# Mutating a minibinder against a bacterial nucleotidyltransferase domain protein

The target is a bacterial polymerase beta nucleotidyltransferase domain-containing protein.

Target sequence: MKLFTIAERKNLLEEEIHRIVEIIKKDYEPDRIILFGSLAEGKIHEWSDIDLLIVKKTAKRPIERCLEVCRLIKPKIGIDLFIYTPEEYEILINERFSFLVNILKMGKVLYEKGV

Starting binder: SEYKQATALYLRPIVYPTKKFLKSAKNEKDPKIKKKQGEQVLKYAKRSLKAENLDKYVDVDKLMKELEENPENVVKILKELKKELEKLVEEVLQ

Predicted complex (target, then binder):
């Protein structure tokens, strides 16, 4: 079927989120995965992107982190990846960067290591 | 090449907070808060560019100085940041 109802699209998006989160947990092994943006706020429609913030210890440059994760998950839906080291993440928290503050307030923690 | 395409697709984390600021800025009525938010976005852009060795292509310090001197222009300044970041994305594709 080429057309999906709103309910069917919600299910497809949730299935895709579940799929990619399980791959990232298993094969990338981050400290934390946070869903944010329209999907975390329940605003699901045809053009919704998946917005993820990931905390991962790595020596790689940010673009290389994004490439690595995309090669693992091979996303089927538009995706934005914000991959920070714990140190970078703490800097943004300590500065109370409004972008990150909003993600923490409105986002949904999908995975946290050791919890 | 594949790297250039991936770079263009994943430079969005550098531009995204600037876009979000500009979308929400008209709803922020306190000019001191708006200035602080703009400063945070500029700091983030500078660090993000430096982490990618791209900081030589966008003079973020000039924009930070303009914001300090003319805080009422925060939206205009961040529009210029957005323009410079998007220009950088286009040049990386070449």
């Amino acid at each position: 079927m080429k057309l999906f109802t709103i309910a069917e699209r919600k299910n497809l998006l949730e299935e895709e989120i579940h799929r990619i989160v399980e791959i990232i947990k298993k094969d990338y092994e981050p400290d934390r995965i946070i869903l944010f943006g329209s999907l975390a706020e329940g605003k699901i429609h045809e053009w919704s992107d998946i917005d993820l913030l990931i905390v991962k210890k790595t020596a790689k440059r940010p673009i290389e982190r994004c490439l690595e994760v995309c090669r693992l998950i091979k996303p089927k839906i538009g995706i934005d990846l914000f991959i920070y080291t714990p140190e970078e993440y703490e800097i943004l928290i300590n500065e109370r960067f409004s972008f990150l503050v909003n993600i923490l307030k409105m986002g949904k923690v999908l995975y946290e290591k050791g919890v | 090449s594949e790297y250039k395409q991936a770079t263009a697709l994943y430079l969005r984390p550098i531009v995204y907070p600037t876009k979000k600021f500009l979308k929400s800025a008209k709803n922020e009525k306190d000019p001191k808060i708006k200035k602080k938010q703009g400063e945070q976005v500029l700091k983030y852009a500078k660090r993000s560019l430096k982490a990618e060795n791209l900081d030589k292509y966008v003079d973020v310090d000039k924009l930070m100085k303009e914001l300090e001197e003319n805080p009422e222009n925060v939206v205009k300044i961040l529009k210029e940041l957005k323009k410079e970041l998007e220009k950088l994305v286009e040049e990386v594709l070449q």

All structures and binding outcomes here are computed predictions, not experimental measurements.

## Q40R/Y44P/R47Q

How does Q40R/Y44P/R47Q, in binder helix 2, affect the starting design?

It is predicted to impair binding severely. No reliable pose emerges, so the cause is uncertain. The mutations remove Gln40, which hydrogen-bonds to the target backbone, Tyr44, which lies against target Tyr84, Leu92 and Phe97, and Arg47, which pairs with target Glu95. Proline may also distort the helix. The starting design remains the template, the best design so far, on which each round builds.

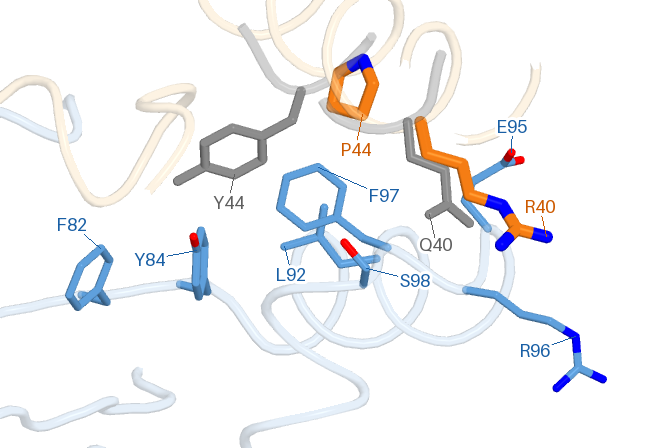
Q40R and Y44P near target Tyr84, Glu95 and Phe97, with old side chains gray, new ones orange and target residues blue. Dashes in these pictures mark polar contacts in a single prediction; the description keeps to bonds found in a majority of the models.

## Y10R

What does Y10R do in helix 1?

The calculation disfavors it. Arg10 keeps the tyrosine's contacts with target Ile63 and Cys66 and adds Pro62, but this nonpolar patch probably suits a charged group poorly.

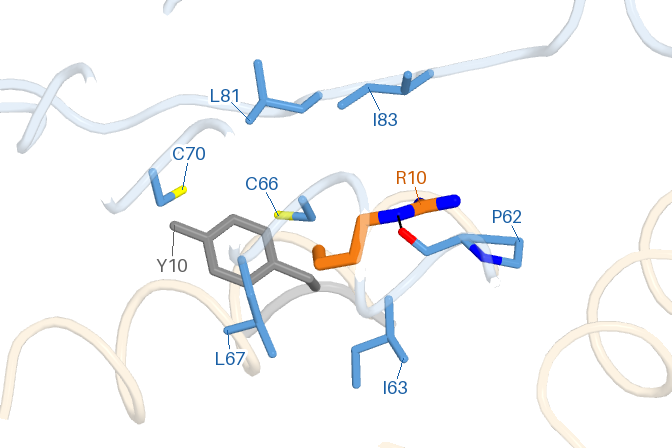
Y10R beside target Pro62, Ile63 and Cys66.

## Y16L/E52W

How does Y16L/E52W, spanning helices 1 and 2, fare?

The pair is expected to reduce affinity. Leu16 still touches target Phe82 and Phe99 but no longer reaches Phe36. Trp52 stays against target Pro62 and Ile63 without the glutamate's hydrogen bond to the Ile63 backbone. Either loss could matter.

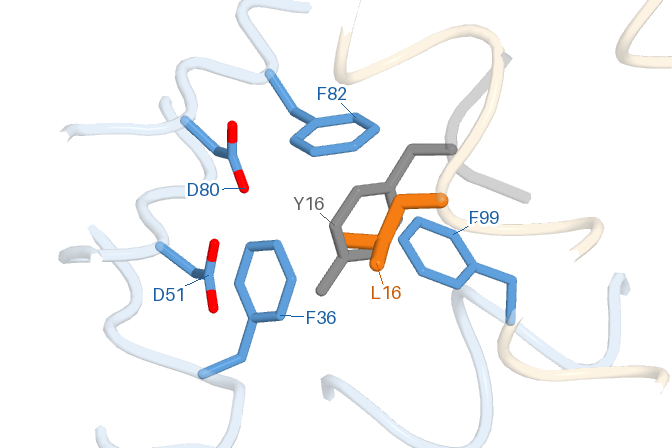
Y16L among target Phe36, Phe82 and Phe99.

## Y16K/Q37H

What follows from Y16K/Q37H, in the same helices?

Binding is predicted to improve, and this becomes the template. Lys16 gives up target Phe36 but keeps Phe82 and Phe99 while forming salt bridges to Asp51 and Asp80. Its hydrocarbon stem and positive tip seem suited to this mixed surface. His37 also sits more firmly against target Ser98 than glutamine does, so neither mutation can take sole credit.

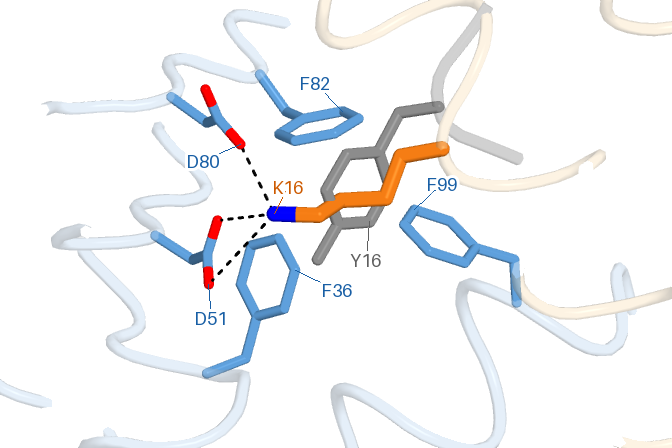
Y16K with target Asp51, Asp80, Phe82 and Phe99.

## R12W/P17R/E52Q

How does the new template respond to R12W/P17R/E52Q?

This round is predicted to destabilize the complex greatly, and the binder cannot be placed with confidence. In the template, Arg12 pairs with target Asp49 and Asp80, Pro17 rests on target Phe97 and Phe99, and Glu52 pairs with target Arg61. Removing complementary charges while putting a new charge beside aromatic rings may explain the result.

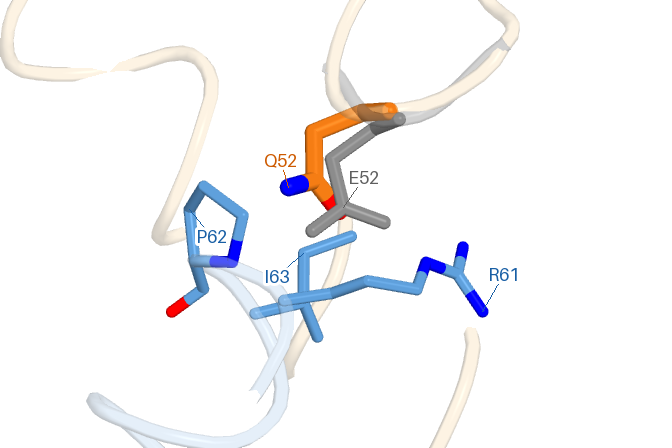
E52Q near target Arg61, Pro62 and Ile63, with the variant overlaid on the template's pose.

## E2L/A6L/K20N

What is the effect of E2L/A6L/K20N along helix 1?

Affinity is expected to fall. Leu2 loses the glutamate's salt bridge to target Arg71 and its contact with Leu67. Leu6 and Asn20 keep their respective target partners, Leu67 and Phe99, making position 2 a plausible but unproven cause.

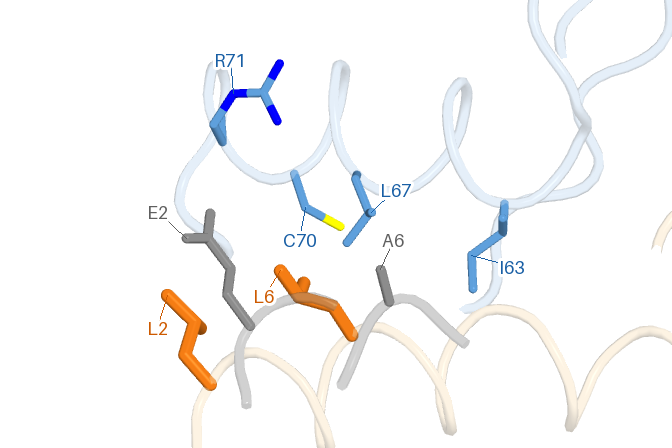
A6L and E2L near target Leu67 and Arg71.

## L9M

Does L9M, exchanging nonpolar residues in helix 1, matter?

It is predicted to stabilize the complex and joins the template. Leucine touches only target Cys70, whereas methionine also reaches Cys66, Ile79 and Leu81. The longer, flexible chain probably fills this hydrophobic patch more completely.

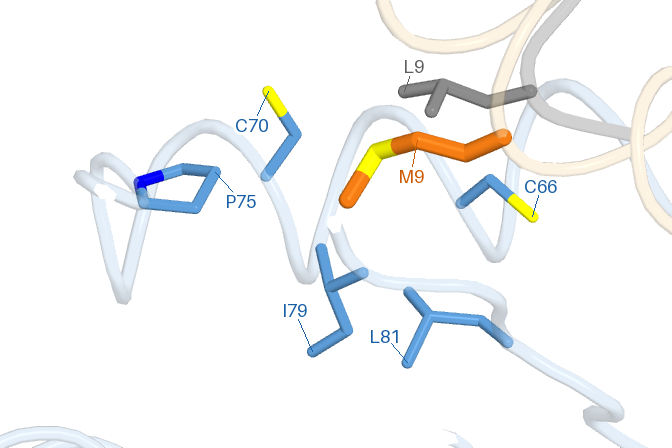
L9M among target Cys66, Cys70, Ile79 and Leu81.

## Y10W/K43Y/A51D

How does Y10W/K43Y/A51D compare with the template?

It is strongly disfavored by the calculation. Trp10 adds contact with target Cys66, and Asp51 stays against target Pro62. In helix 2, however, Tyr43 loses the lysine's salt bridge to target Glu95, and binder Arg47 lets go of that residue too. Leaving this acid unpaired may contribute.

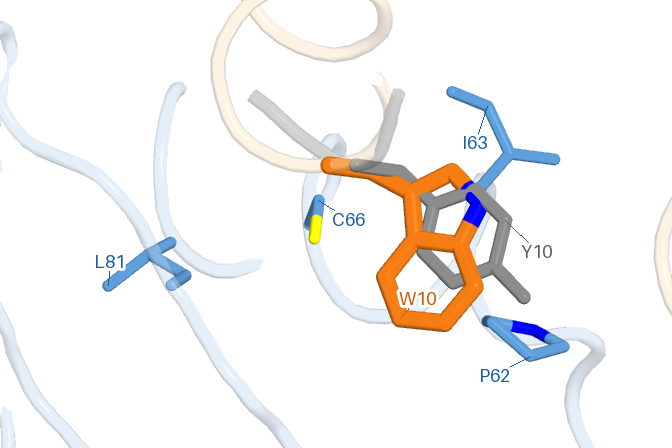
Y10W beside target Pro62, Ile63 and Cys66.

## E52F

What happens with E52F alone?

A large drop in affinity is expected. Glu52 forms a salt bridge with target Arg61 and a hydrogen bond with the Ile63 backbone. Phenylalanine can make neither and touches only target Pro62, suggesting that this site needs a polar partner.

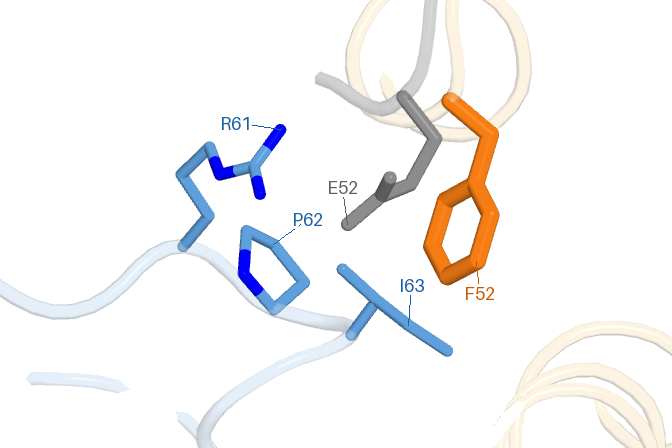
E52F beside target Arg61, Pro62 and Ile63.

## Q5E

What does a negative charge from Q5E do in helix 1?

Predicted binding is essentially unchanged, and the template stays. Both side chains rest against target Cys70, and the new charge finds no partner.

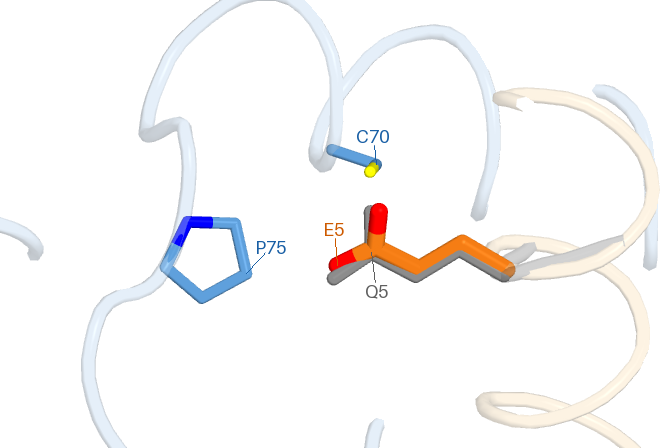
Q5E near target Cys70 and Pro75.

## Q40F/R47M

How does helix 2 take the nonpolar pair Q40F/R47M?

The calculation disfavors it heavily. Phe40 touches target Glu95 and Phe97 but cannot reproduce the glutamine's hydrogen bonds to Ser98 and the backbone of Glu95, Arg96 and Ser98. Met47 loses the salt bridge to target Glu95 and only grazes Leu92. Nonpolar contact appears a poor substitute here.

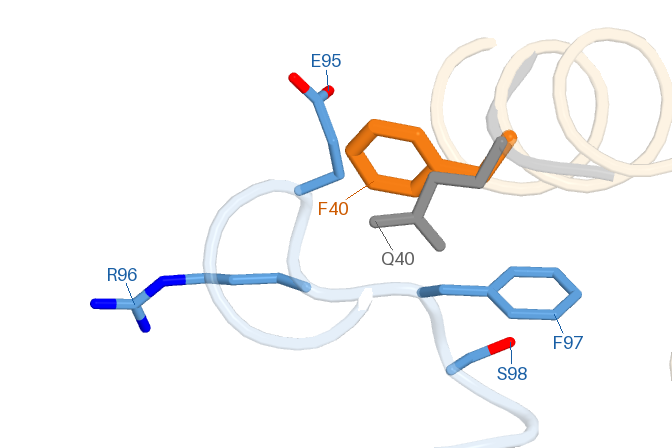
Q40F against target Glu95, Arg96, Phe97 and Ser98.

## N53D

What does N53D change in a binder loop?

Affinity is expected to stay about the same, so the mutation is not kept. Asn53 has no lasting target contact, while Asp53 forms a salt bridge with target Arg61. The contacts do not explain why this brings no gain.

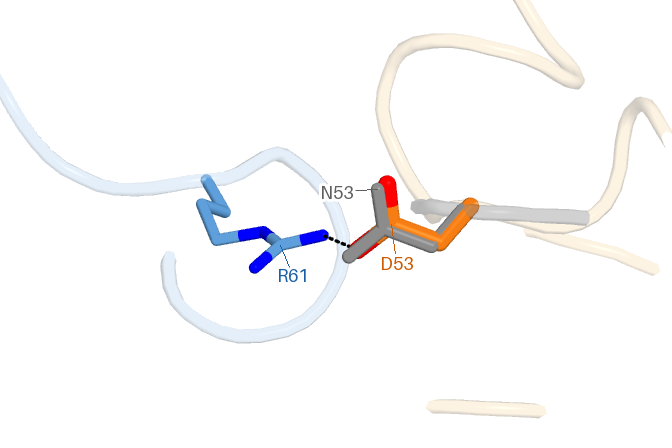
N53D beside target Arg61.

## R47Y

How does R47Y fare on its own?

It is predicted to impair binding sharply. Tyr47 gains a hydrogen bond to target Glu88, but the salt bridges from binder positions 47 and 43 to target Glu95 disappear. A neutral hydrogen bond apparently cannot replace that charge pairing.

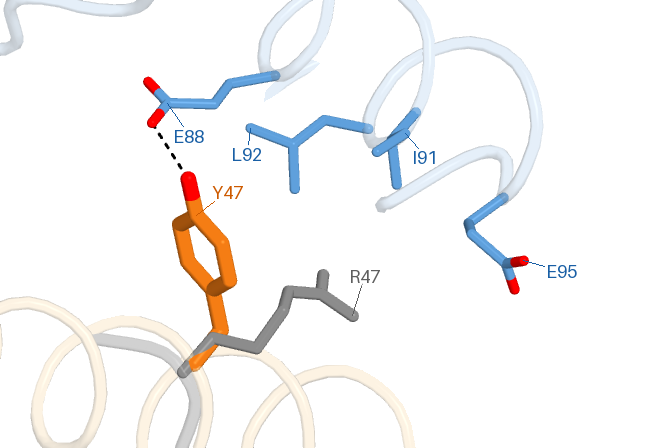
R47Y near target Glu88, Leu92 and Glu95.

## A6W/V41F

What comes of enlarging side chains in helices 1 and 2 with A6W/V41F?

Marked destabilization of the complex is predicted. Trp6 trades target Cys66 for Cys70 and Arg71, and Phe41 settles against target Phe97, which valine only brushes. Meanwhile binder Glu2 loses its salt bridge to target Arg71, and binder Tyr3 and Gln5 lose contacts. The tryptophan may be displacing its neighbors.

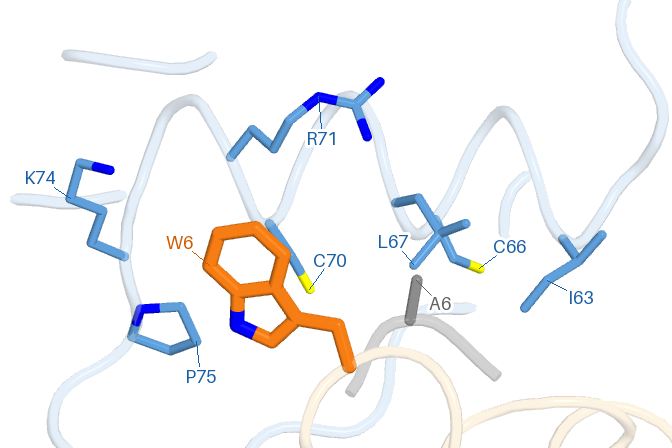
A6W near target Leu67, Cys70 and Arg71.

## P13H/P17F/A51Y

Where does P13H/P17F/A51Y, which replaces two helix 1 prolines, leave the design?

The combination is expected to reduce affinity. His13 adds hydrogen bonds to target Asp80 and the Leu81 backbone, Phe17 reaches target Phe82, and Tyr51 bonds to target Glu88. Yet binder Gln5 and Met9 lose target Cys70, and Ala6 loses target Cys66, so the larger residues may shift helix 1.

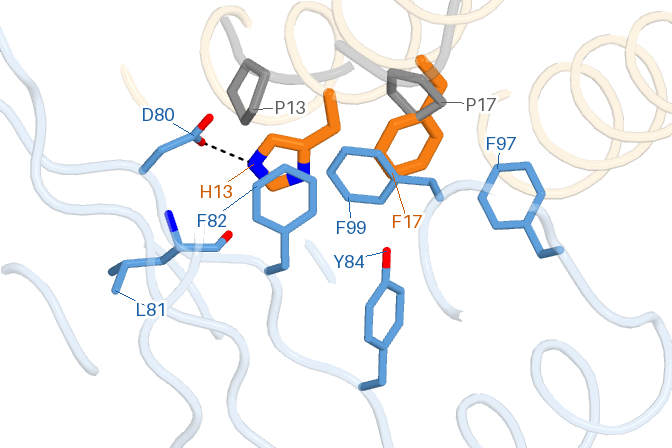
P13H and P17F near target Asp80, Leu81, Phe82 and Phe97.

## P13N/E52D/K76E

What results from P13N/E52D/K76E, across helices 1, 2 and 4?

The calculation favors it, and it becomes the template. Asn13 keeps the proline's contact with target Phe82, leaves Asp80 and hydrogen-bonds to the Leu81 backbone. Histidine makes that bond in a disfavored variant, so it guarantees nothing. Asp52 loses target Arg61 and Pro62 but retains the Ile63 backbone bond, while position 76 stays clear of the target. No single mutation can be credited.

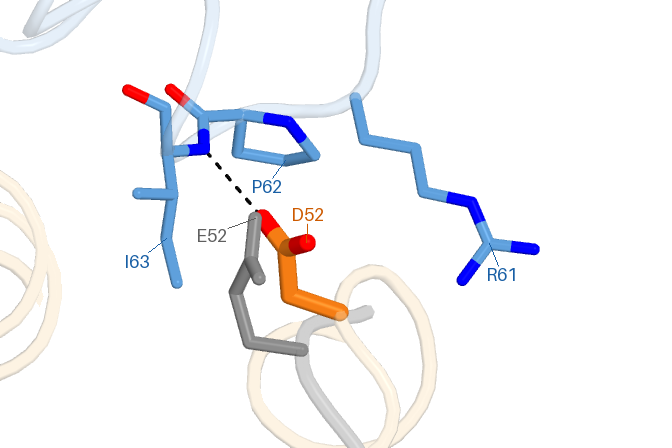
E52D beside target Arg61, Pro62 and Ile63.

## L9M/P13N/Y16K/Q37H/E52D/K76E

The best design overall carries these mutations and is predicted to bind far better than the starting binder.

Final sequence: SEYKQATAMYLRNIVKPTKKFLKSAKNEKDPKIKKKHGEQVLKYAKRSLKADNLDKYVDVDKLMKELEENPENVVEILKELKKELEKLVEEVLQ

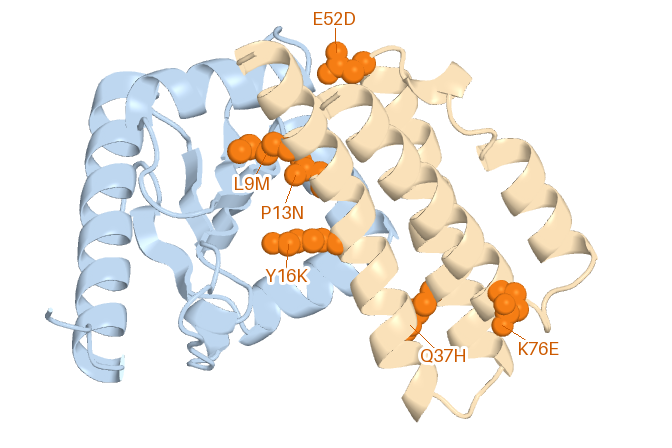
The final complex, with the target pale blue, the binder pale orange and side chains that differ from the start as orange spheres.

## What this target wants from a binder

On binder helix 1, the predictions favor a flexible nonpolar residue at position 9, with methionine giving the only gain traced to a single mutation. They prefer tyrosine to arginine at 10. Favored designs place positive Arg12 and Lys16 by target Asp80, negative Glu2 by target Arg71, and compact residues at 6, 13 and 17, though this evidence comes from combined mutations.

On helix 2, the predictions favor Arg47, together with Lys43, facing target Glu95. Favored designs also keep hydrogen-bonding Gln40, aromatic Tyr44, and an acidic residue at 52 that bonds to the backbone of target Ile63.

The calculations argue against aromatic residues at binder positions 47 and 52 and, less certainly, against proline at 44 or extra bulk at 6. New contacts tend to be disfavored when they cost the polar interactions around target Glu95.